A flat sheet that mixes greasy and charged side chains poses an awkward chemical problem: a binder has to cover the nonpolar surface without stranding the polar groups beside it. The site here, on a CHRD domain-containing protein from Dactylosporangium, is built mostly from strands and has just that mixture. Every structure and outcome below is computed, and none rests on a binding measurement.

The target, possibly one domain of the full protein, is: MRTVLTAAAALVVGATTGVTPAAAAPAPRSVSLSAYLSGAQEVPKGKGDPDATGIALLQLHRDGRLCYVLRVRNVGGDIDAAHLHRGRPGKNGPVSAPLAAPVWSGSVAACTRVGDRLAWRLRDDPERYYVNVHSSAYPDGALRGQLHRT

The starting design, a 74-residue minibinder, is: MELDISGFTKLEKNIVLMIHVLASPGPKSVEEFEEKQEKLYEDLKPDFDEKEKKTYKKMAKKYKEFIKKELEAQ

Computed backbone of the complex, before any changes:
């Protein structure tokens, strides 16, 4: 992490020419998403870390930037990966996007860009996706939780 | 313009980065920033201990001053 935060994340107030795009399909919406993570939600039952819990807070911006905070507690082993997966509760599914792992005392704050198709799916049906966090003791997943609109 | 965090503790850096990532994109006013960071705090609060709650409020205040300066410099 740099020792400073740049103004690039801050508001840039500037005059625009006022040119509006012609009436096209509606622009994608920004959405806020969250998940409660637990080892009990890992699949198959009993595979996760029974002591591990966490939260995920995410914002998917109109331009496809996914910004998020992950916070996890009581994870056995060394945390080493986090992913967004497509899958219903009780089912395992493929990785849809990598996420920064919450290696800083169980926490991470970061942004990543997701492709247009994933962005549409997250806006349309976030409950089909889950966040999964891995550790050395739980290489297939220590804890997970489904996304929900907030 | 930049917010200098080099003197912040580890916890302060963590928390200000959460604010930077989830509350700072694109506010048109200090009031809009306050609304976004207050919502973020309410979402984080159930998971925070007392030291984290105190640190968050300190960092939100420092970030607010940064946003004020950014808006004034336009």
């Amino acid at each position: 992490m740099r020792t400073v935060l740049t103004a690039a994340a801050a508001l840039v107030v500037g005059a625009t020419t006022g040119v509006t795009p012609a009436a096209a399909a509606p622009a994608p919406r920004s959405v806020s998403l969250s998940a409660y993570l637990s080892g009990a939600q890992e699949v198959p039952k009993g595979k996760g870390d029974p002591d591990a819990t966490g939260i995920a807070l995410l914002q998917l911006h109109r331009d496809g930037r996914l910004c998020y905070v992950l916070r996890v507690r009581n994870v056995g082993g060394d945390i080493d990966a986090a992913h967004l997966h497509r899958g219903r509760p009780g089912k395992n599914g493929p990785v849809s996007a990598p996420l920064a792992a919450p290696v800083w005392s169980g926490s991470v704050a970061a942004c990543t860009r997701v492709g247009d198709r994933l962005a549409w799916r997250l806006r349309d049906d976030p409950e089909r996706y889950y966040v999964n966090v891995h550790s050395s003791a739980y290489p297939d997943g220590a804890l997970r939780g489904q996304l929900h609109r907030t | 313009m930049e917010l200098d965090i080099s003197g912040f503790t580890k916890l302060e850096k963590n928390i200000v980065l959460m604010i930077h990532v989830l509350a700072s994109p694109g506010p048109k006013s200090v009031e809009e920033f306050e609304e976004k960071q207050e919502k973020l705090y309410e979402d984080l609060k159930p998971d925070f201990d007392e030291k984290e709650k105190k640190t968050y409020k300190k960092m939100a205040k420092k970030y607010k001053e940064f946003i004020k300066k950014e808006l004034e410099a336009q």

The binder has a short strand followed by three helices. Its strand pairs with the target's N-terminal segment around Leu5, and its first helix lies against target Leu57, Cys67, Val69, Trp104 and Ala109. The second helix reaches target Ile55, Leu57, Arg71 and Arg73, and the third also meets Arg71. Each trial changes the running best, initially this design, and is judged against it.

In the first trial, p.Leu44Gly in the second helix gives a variant predicted to bind far more weakly. Binder Leu44 rests against target Leu57, and with glycine there the model cannot place the binder reliably. Glycine removes the nonpolar side chain and also favors a helix poorly, so the cost may come from both packing and folding. Leu44 stays.

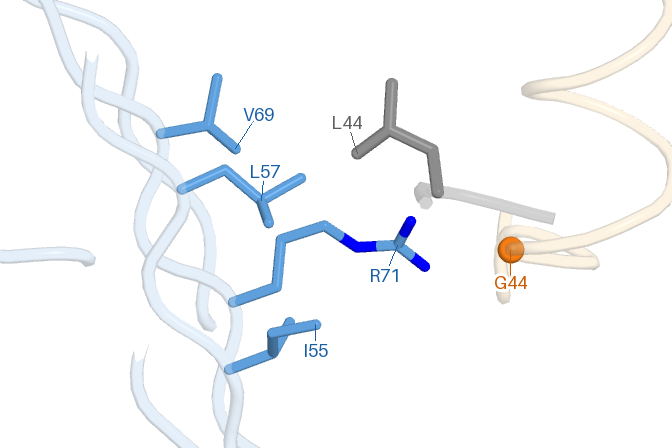
The p.Leu44Gly site, with the old side chain in gray, the new residue in orange, and target Ile55, Leu57, Val69 and Arg71 in blue. In every panel, a dashed line is a polar contact in that particular model; some don't hold up in repeat predictions, and the text doesn't count them.

Near the end of the third helix, p.Glu70Val is expected to help. The glutamate only grazes target Ala7 and Leu11, whereas the valine settles against Ala7. These target side chains offer nothing to a carboxylate, so a compact hydrocarbon is plausibly the better match. Val70 is carried forward in the new running best.

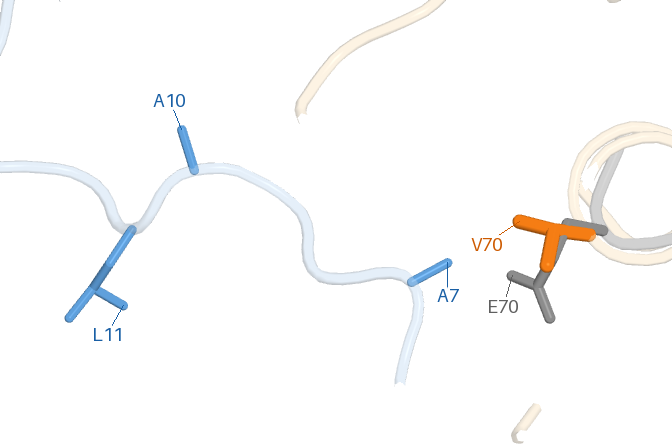
The p.Glu70Val change beside target Ala7, Ala10 and Leu11.

With p.Leu22His, in the first helix, the design is much less likely to bind, by the model. Binder Leu22 sits among target Leu57, Cys67, Tyr68 and Val69, while the histidine variant finds no dependable binding position. A flat, polar imidazole probably fits this largely nonpolar patch badly and would need partners for its nitrogens once buried. The leucine is retained.

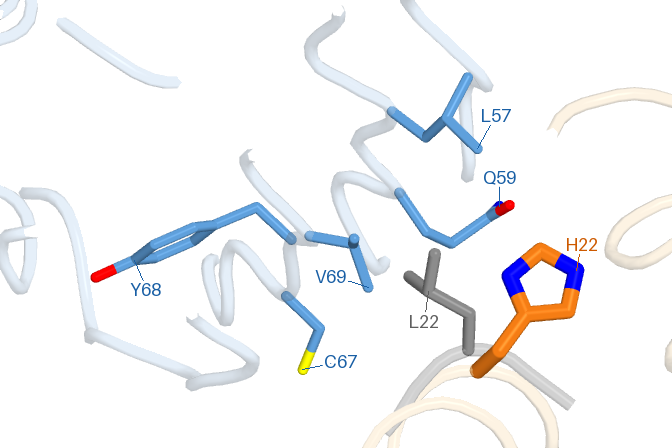
The p.Leu22His variant laid onto the earlier design's pose, with target Leu57, Gln59, Cys67, Tyr68 and Val69.

The second-helix change p.Leu40Glu underperforms badly in silico. Leucine only brushes target Leu57, whereas glutamate lies against it and hydrogen-bonds to target Gln59. Binder Lys36 also gains a bond to Gln59, and binder Val21 reaches target Tyr68. However, binder Leu22 loses target Cys67, and binder Asp47 loses its salt bridge to target Arg71. Those losses, or the cost of partly burying a charge, may outweigh the added bonds. Leu40 is kept.

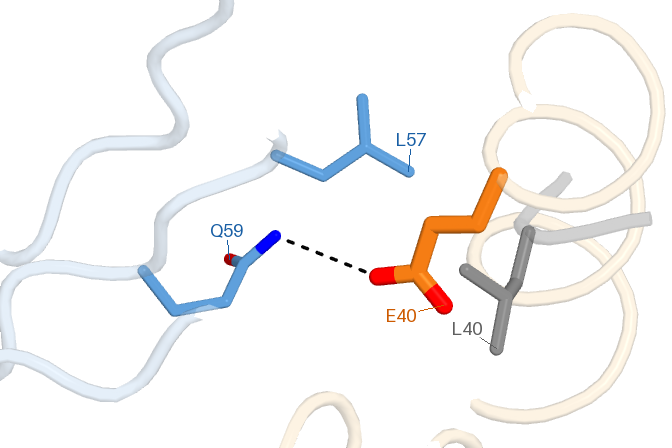
The p.Leu40Glu change with target Leu57 and Gln59.

Back in the first helix, p.Val21Trp is predicted to be very harmful. Valine fits against target Cys67, Ala109 and Ala110, but with tryptophan no convincing complex emerges. The likely difficulty is that the large, rigid indole cannot be accommodated where the helix comes close to the target. The running best keeps Val21.

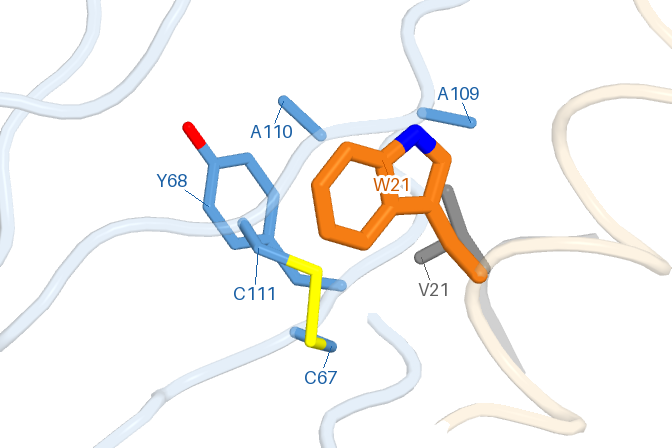
The p.Val21Trp variant superposed on the earlier design's pose, with target Cys67, Tyr68, Ala109, Ala110 and Cys111.

In the loop after the binder's strand, p.Ile5Val leaves predicted binding about the same. Isoleucine touches target Thr3 and Leu5 and makes a main-chain hydrogen bond with Thr3, while valine holds no persistent contact. This stretch apparently tolerates some loosening, but nothing is gained, and Ile5 remains.

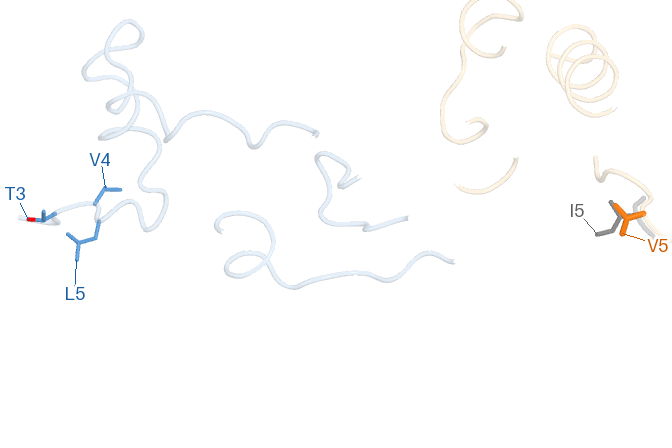
The p.Ile5Val change next to target Thr3, Val4 and Leu5.

The variant carrying p.Asp43Glu, in the second helix, is predicted to bind more weakly. Both acids lie against target Leu57, so the contacts do not explain the difference. The extra methylene might carry the charge to a less comfortable spot near that nonpolar side chain, although this is conjecture. Asp43 is left in place.

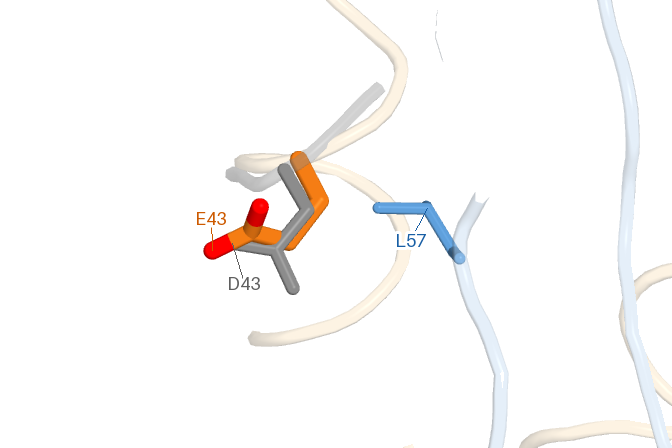
The p.Asp43Glu change alongside target Leu57.

In the third helix, p.Glu52Asp is expected to hurt a great deal. Binder Glu52 forms a salt bridge with target Arg71, and the aspartate variant has no well-defined placement on the target. Since the charge is unchanged, reach is a reasonable suspect, along with aspartate's poorer fit to helices. A chemically conservative change can still be geometrically severe. Glu52 stays.

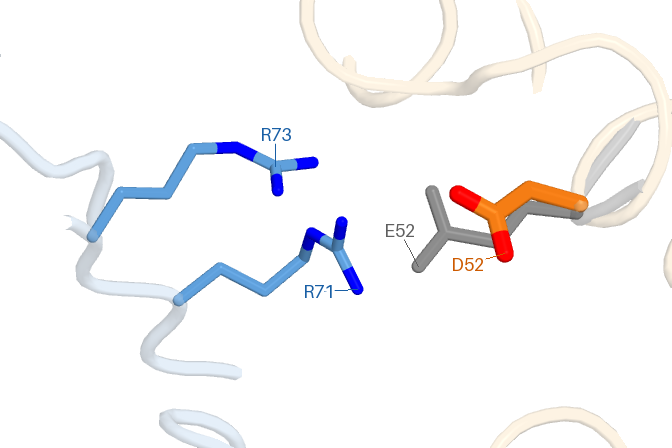
The p.Glu52Asp variant overlaid on the earlier design's pose, with target Arg71 and Arg73.

The change p.Pro27Val, in the loop between the first two helices, outperforms the running best in silico. Neither residue makes lasting contact with the target, so the interface offers no direct explanation. Replacing proline frees the backbone and restores an amide hydrogen, which might let the loop set the helices more favorably. Val27 joins Val70 in the running best.

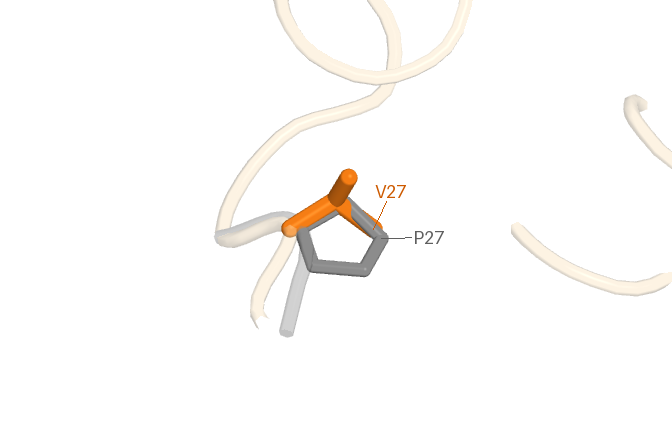
The p.Pro27Val change, with no target residue near enough to be drawn.

At the end of the second helix, p.Asp47Phe yields a design predicted to bind more tightly. Aspartate touches target Ile55, forms salt bridges with target Arg71 and Arg73, and has a backbone hydrogen bond to Arg73. Phenylalanine gives up the ion pairs but spreads across target Tyr36, Thr53, Gly54, Ile55 and both arginines, with a backbone hydrogen bond now to Arg71. Elsewhere, binder Leu11 gains target Trp104, binder Met18 and Phe48 leave Arg71, and binder Val21 leaves target Ala109.

Arginine has an aliphatic stem and a flat guanidinium, both good neighbors for a ring, and covering this broad surface is probably worth more than salt bridges that compete with water. Phe47 is carried forward with Val27 and Val70.

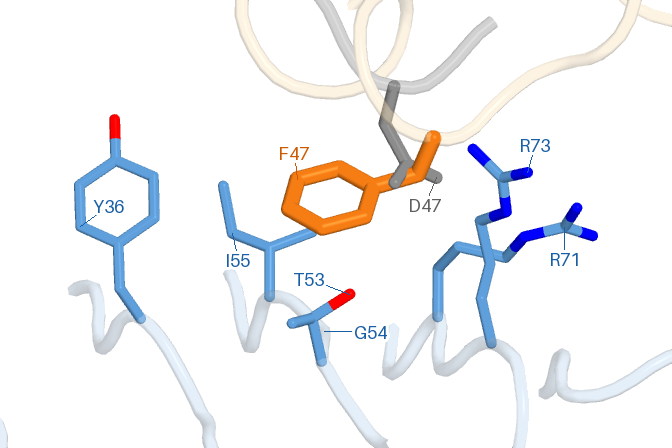
The p.Asp47Phe change among target Tyr36, Thr53, Gly54, Ile55, Arg71 and Arg73.

At the same position, p.Phe47Trp performs about equally in silico. Tryptophan covers the same target residues and keeps the backbone hydrogen bond to Arg71, while binder Pro46 adds one to target Arg73. There seems to be room for a larger aromatic here, but the phenyl ring may already cover the useful surface. Phe47 is retained.

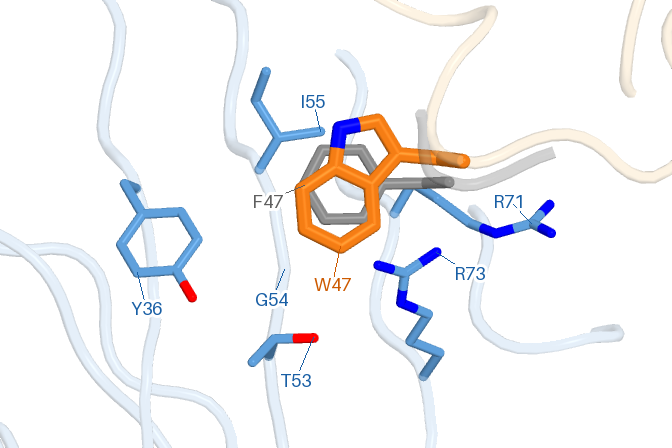
The p.Phe47Trp change with target Tyr36, Thr53, Gly54, Ile55, Arg71 and Arg73.

Early in the first helix, p.Leu11Glu is predicted to be harmless, though no improvement. Glutamate leans on target Trp104 as leucine does, and binder Pro46 gains a backbone hydrogen bond to target Arg73 while binder Phe48 regains target Arg71. Presumably the methylenes can meet the indole while the charge stays in water. The binder keeps Leu11.

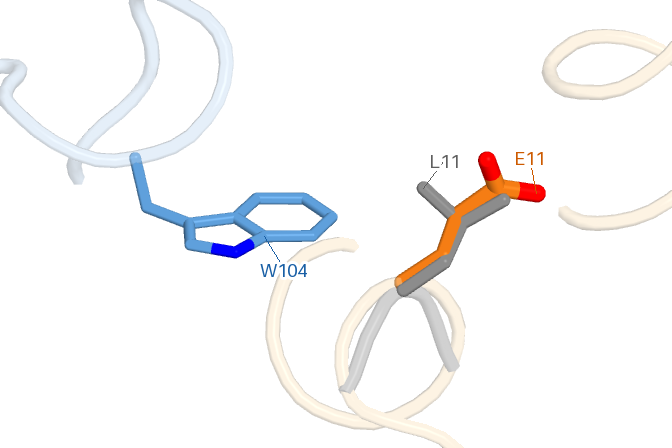
The p.Leu11Glu change beside target Trp104.

One residue earlier, p.Lys10Phe makes the design about as likely to bind, by the model. Both side chains contact target Trp104. With phenylalanine present, binder Leu11 loses that tryptophan and binder Val21 recovers target Ala109, so the ring may simply redistribute the packing. Lys10 stays.

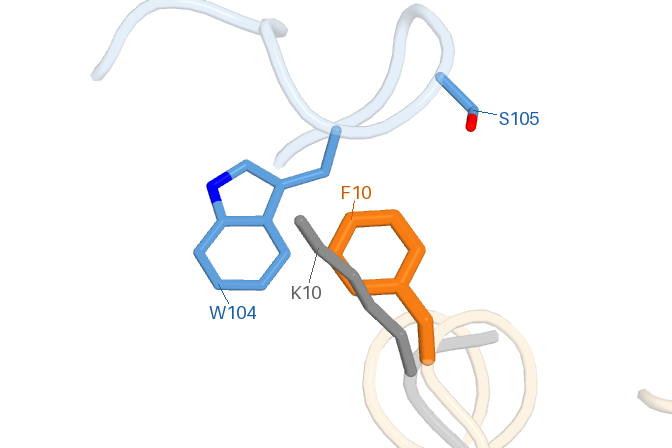
The p.Lys10Phe change near target Trp104 and Ser105.

On the binder's strand, p.Glu2Met is expected neither to help nor to hurt. Glutamate pairs its charge with target Arg2 and touches target Val4 and Thr6. Methionine maintains none of this, and binder Ser6 also loses its main-chain bond to target Thr3. These interactions may be too exposed to contribute much. The change is not taken up.

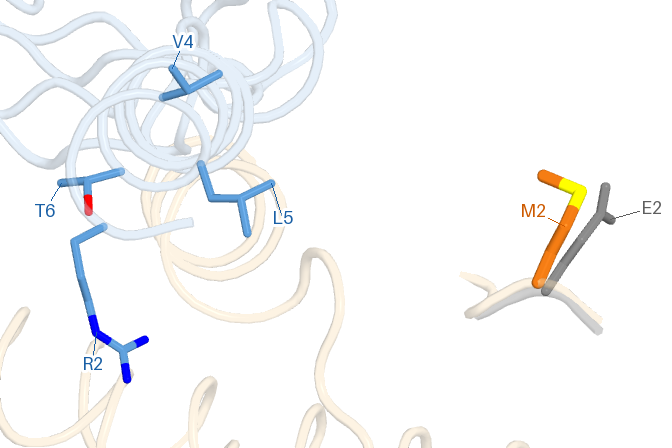
The p.Glu2Met change along target Arg2, Val4, Leu5 and Thr6.

The first-helix variant p.Val21Phe is predicted to bind about as tightly as the running best. Valine by now touches target Cys111, and phenylalanine extends this to target Cys67, Ala109 and Ala110. In exchange, binder Leu17 loses Ala109 and binder Ser6 loses its backbone bond to target Thr3. Set beside the tryptophan trial, this suggests room for a phenyl ring but not an indole, although the two changes are made in different backgrounds. Val21 remains.

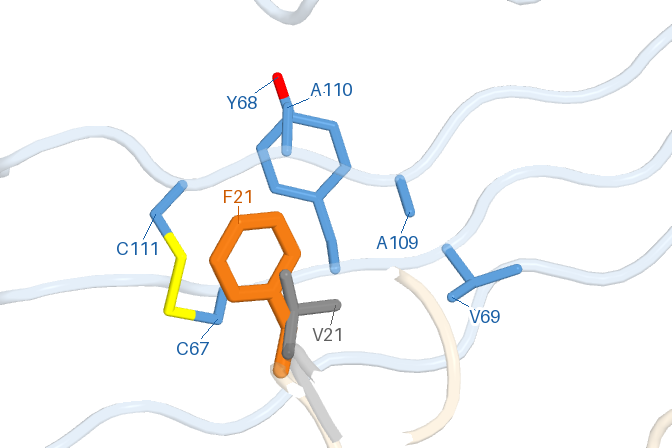
The p.Val21Phe change with target Cys67, Tyr68, Val69, Ala109, Ala110 and Cys111.

In the second helix, p.Asp43Phe comes out roughly level in silico. The ring keeps aspartate's contact with target Leu57 and adds target Ile55 and Thr150, without any predicted benefit. Position 43 therefore seems not to require a charge, and bulk alone cannot account for the glutamate result, which may depend on where the charge sits. Asp43 is kept.

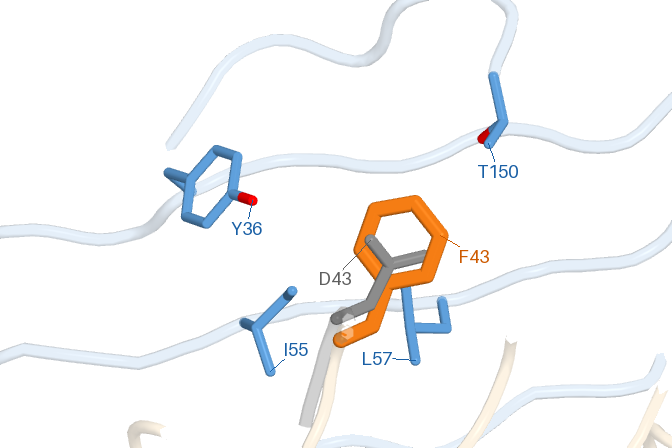
The p.Asp43Phe change beside target Tyr36, Ile55, Leu57 and Thr150.

At the binder's N-terminus, p.Met1Leu is predicted to be neutral. Methionine makes a main-chain hydrogen bond with target Ala7, whereas leucine merely skims target Leu5, Thr6 and Ala7, and binder Phe66 picks up a contact with Thr6. A chain end can probably rearrange in this way at little cost. The binder retains Met1.

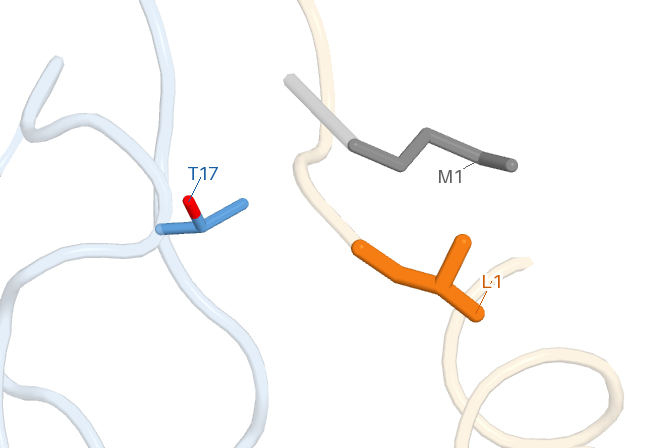
The p.Met1Leu change with target Thr17.

The best design of the series carries p.Pro27Val/p.Asp47Phe/p.Glu70Val. It far outperforms the starting design in silico, and its interface is modelled with confidence.

Its sequence is: MELDISGFTKLEKNIVLMIHVLASPGVKSVEEFEEKQEKLYEDLKPFFDEKEKKTYKKMAKKYKEFIKKVLEAQ

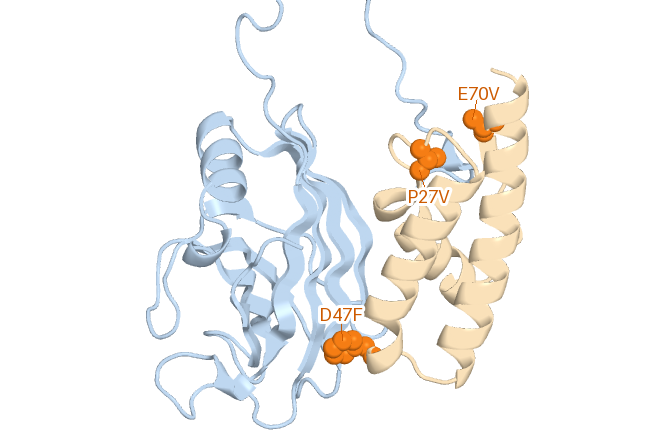
The whole final complex, with the target in pale blue, the binder in pale orange, and the side chains that differ from the start as orange spheres.

For this target, the predictions favor a nonpolar center, with leucines at binder positions 22 and 44 covering the surface around target Leu57, Cys67 and Val69, and binder Leu40 alongside. Position 21 takes valine or phenylalanine. Around target Arg71 and Arg73 they favor a division of labor: glutamate at binder position 52 supplies a salt bridge, while phenylalanine or tryptophan at 47 covers the arginines and the neighboring target Tyr36 and Ile55. Valine is preferred to glutamate at 70, facing target Ala7, and to proline at 27, away from the interface.

The binder's N-terminal positions 1, 2 and 5, and positions 10 and 11 beside target Trp104, tolerate the changes tried, and position 43 accepts aspartate or phenylalanine. What the predictions disfavor is histidine at 22 or glutamate at 40 in the nonpolar center, loss of the side chain at 44, a ring as large as tryptophan's at 21, a longer acid at 43, and a shorter one at 52.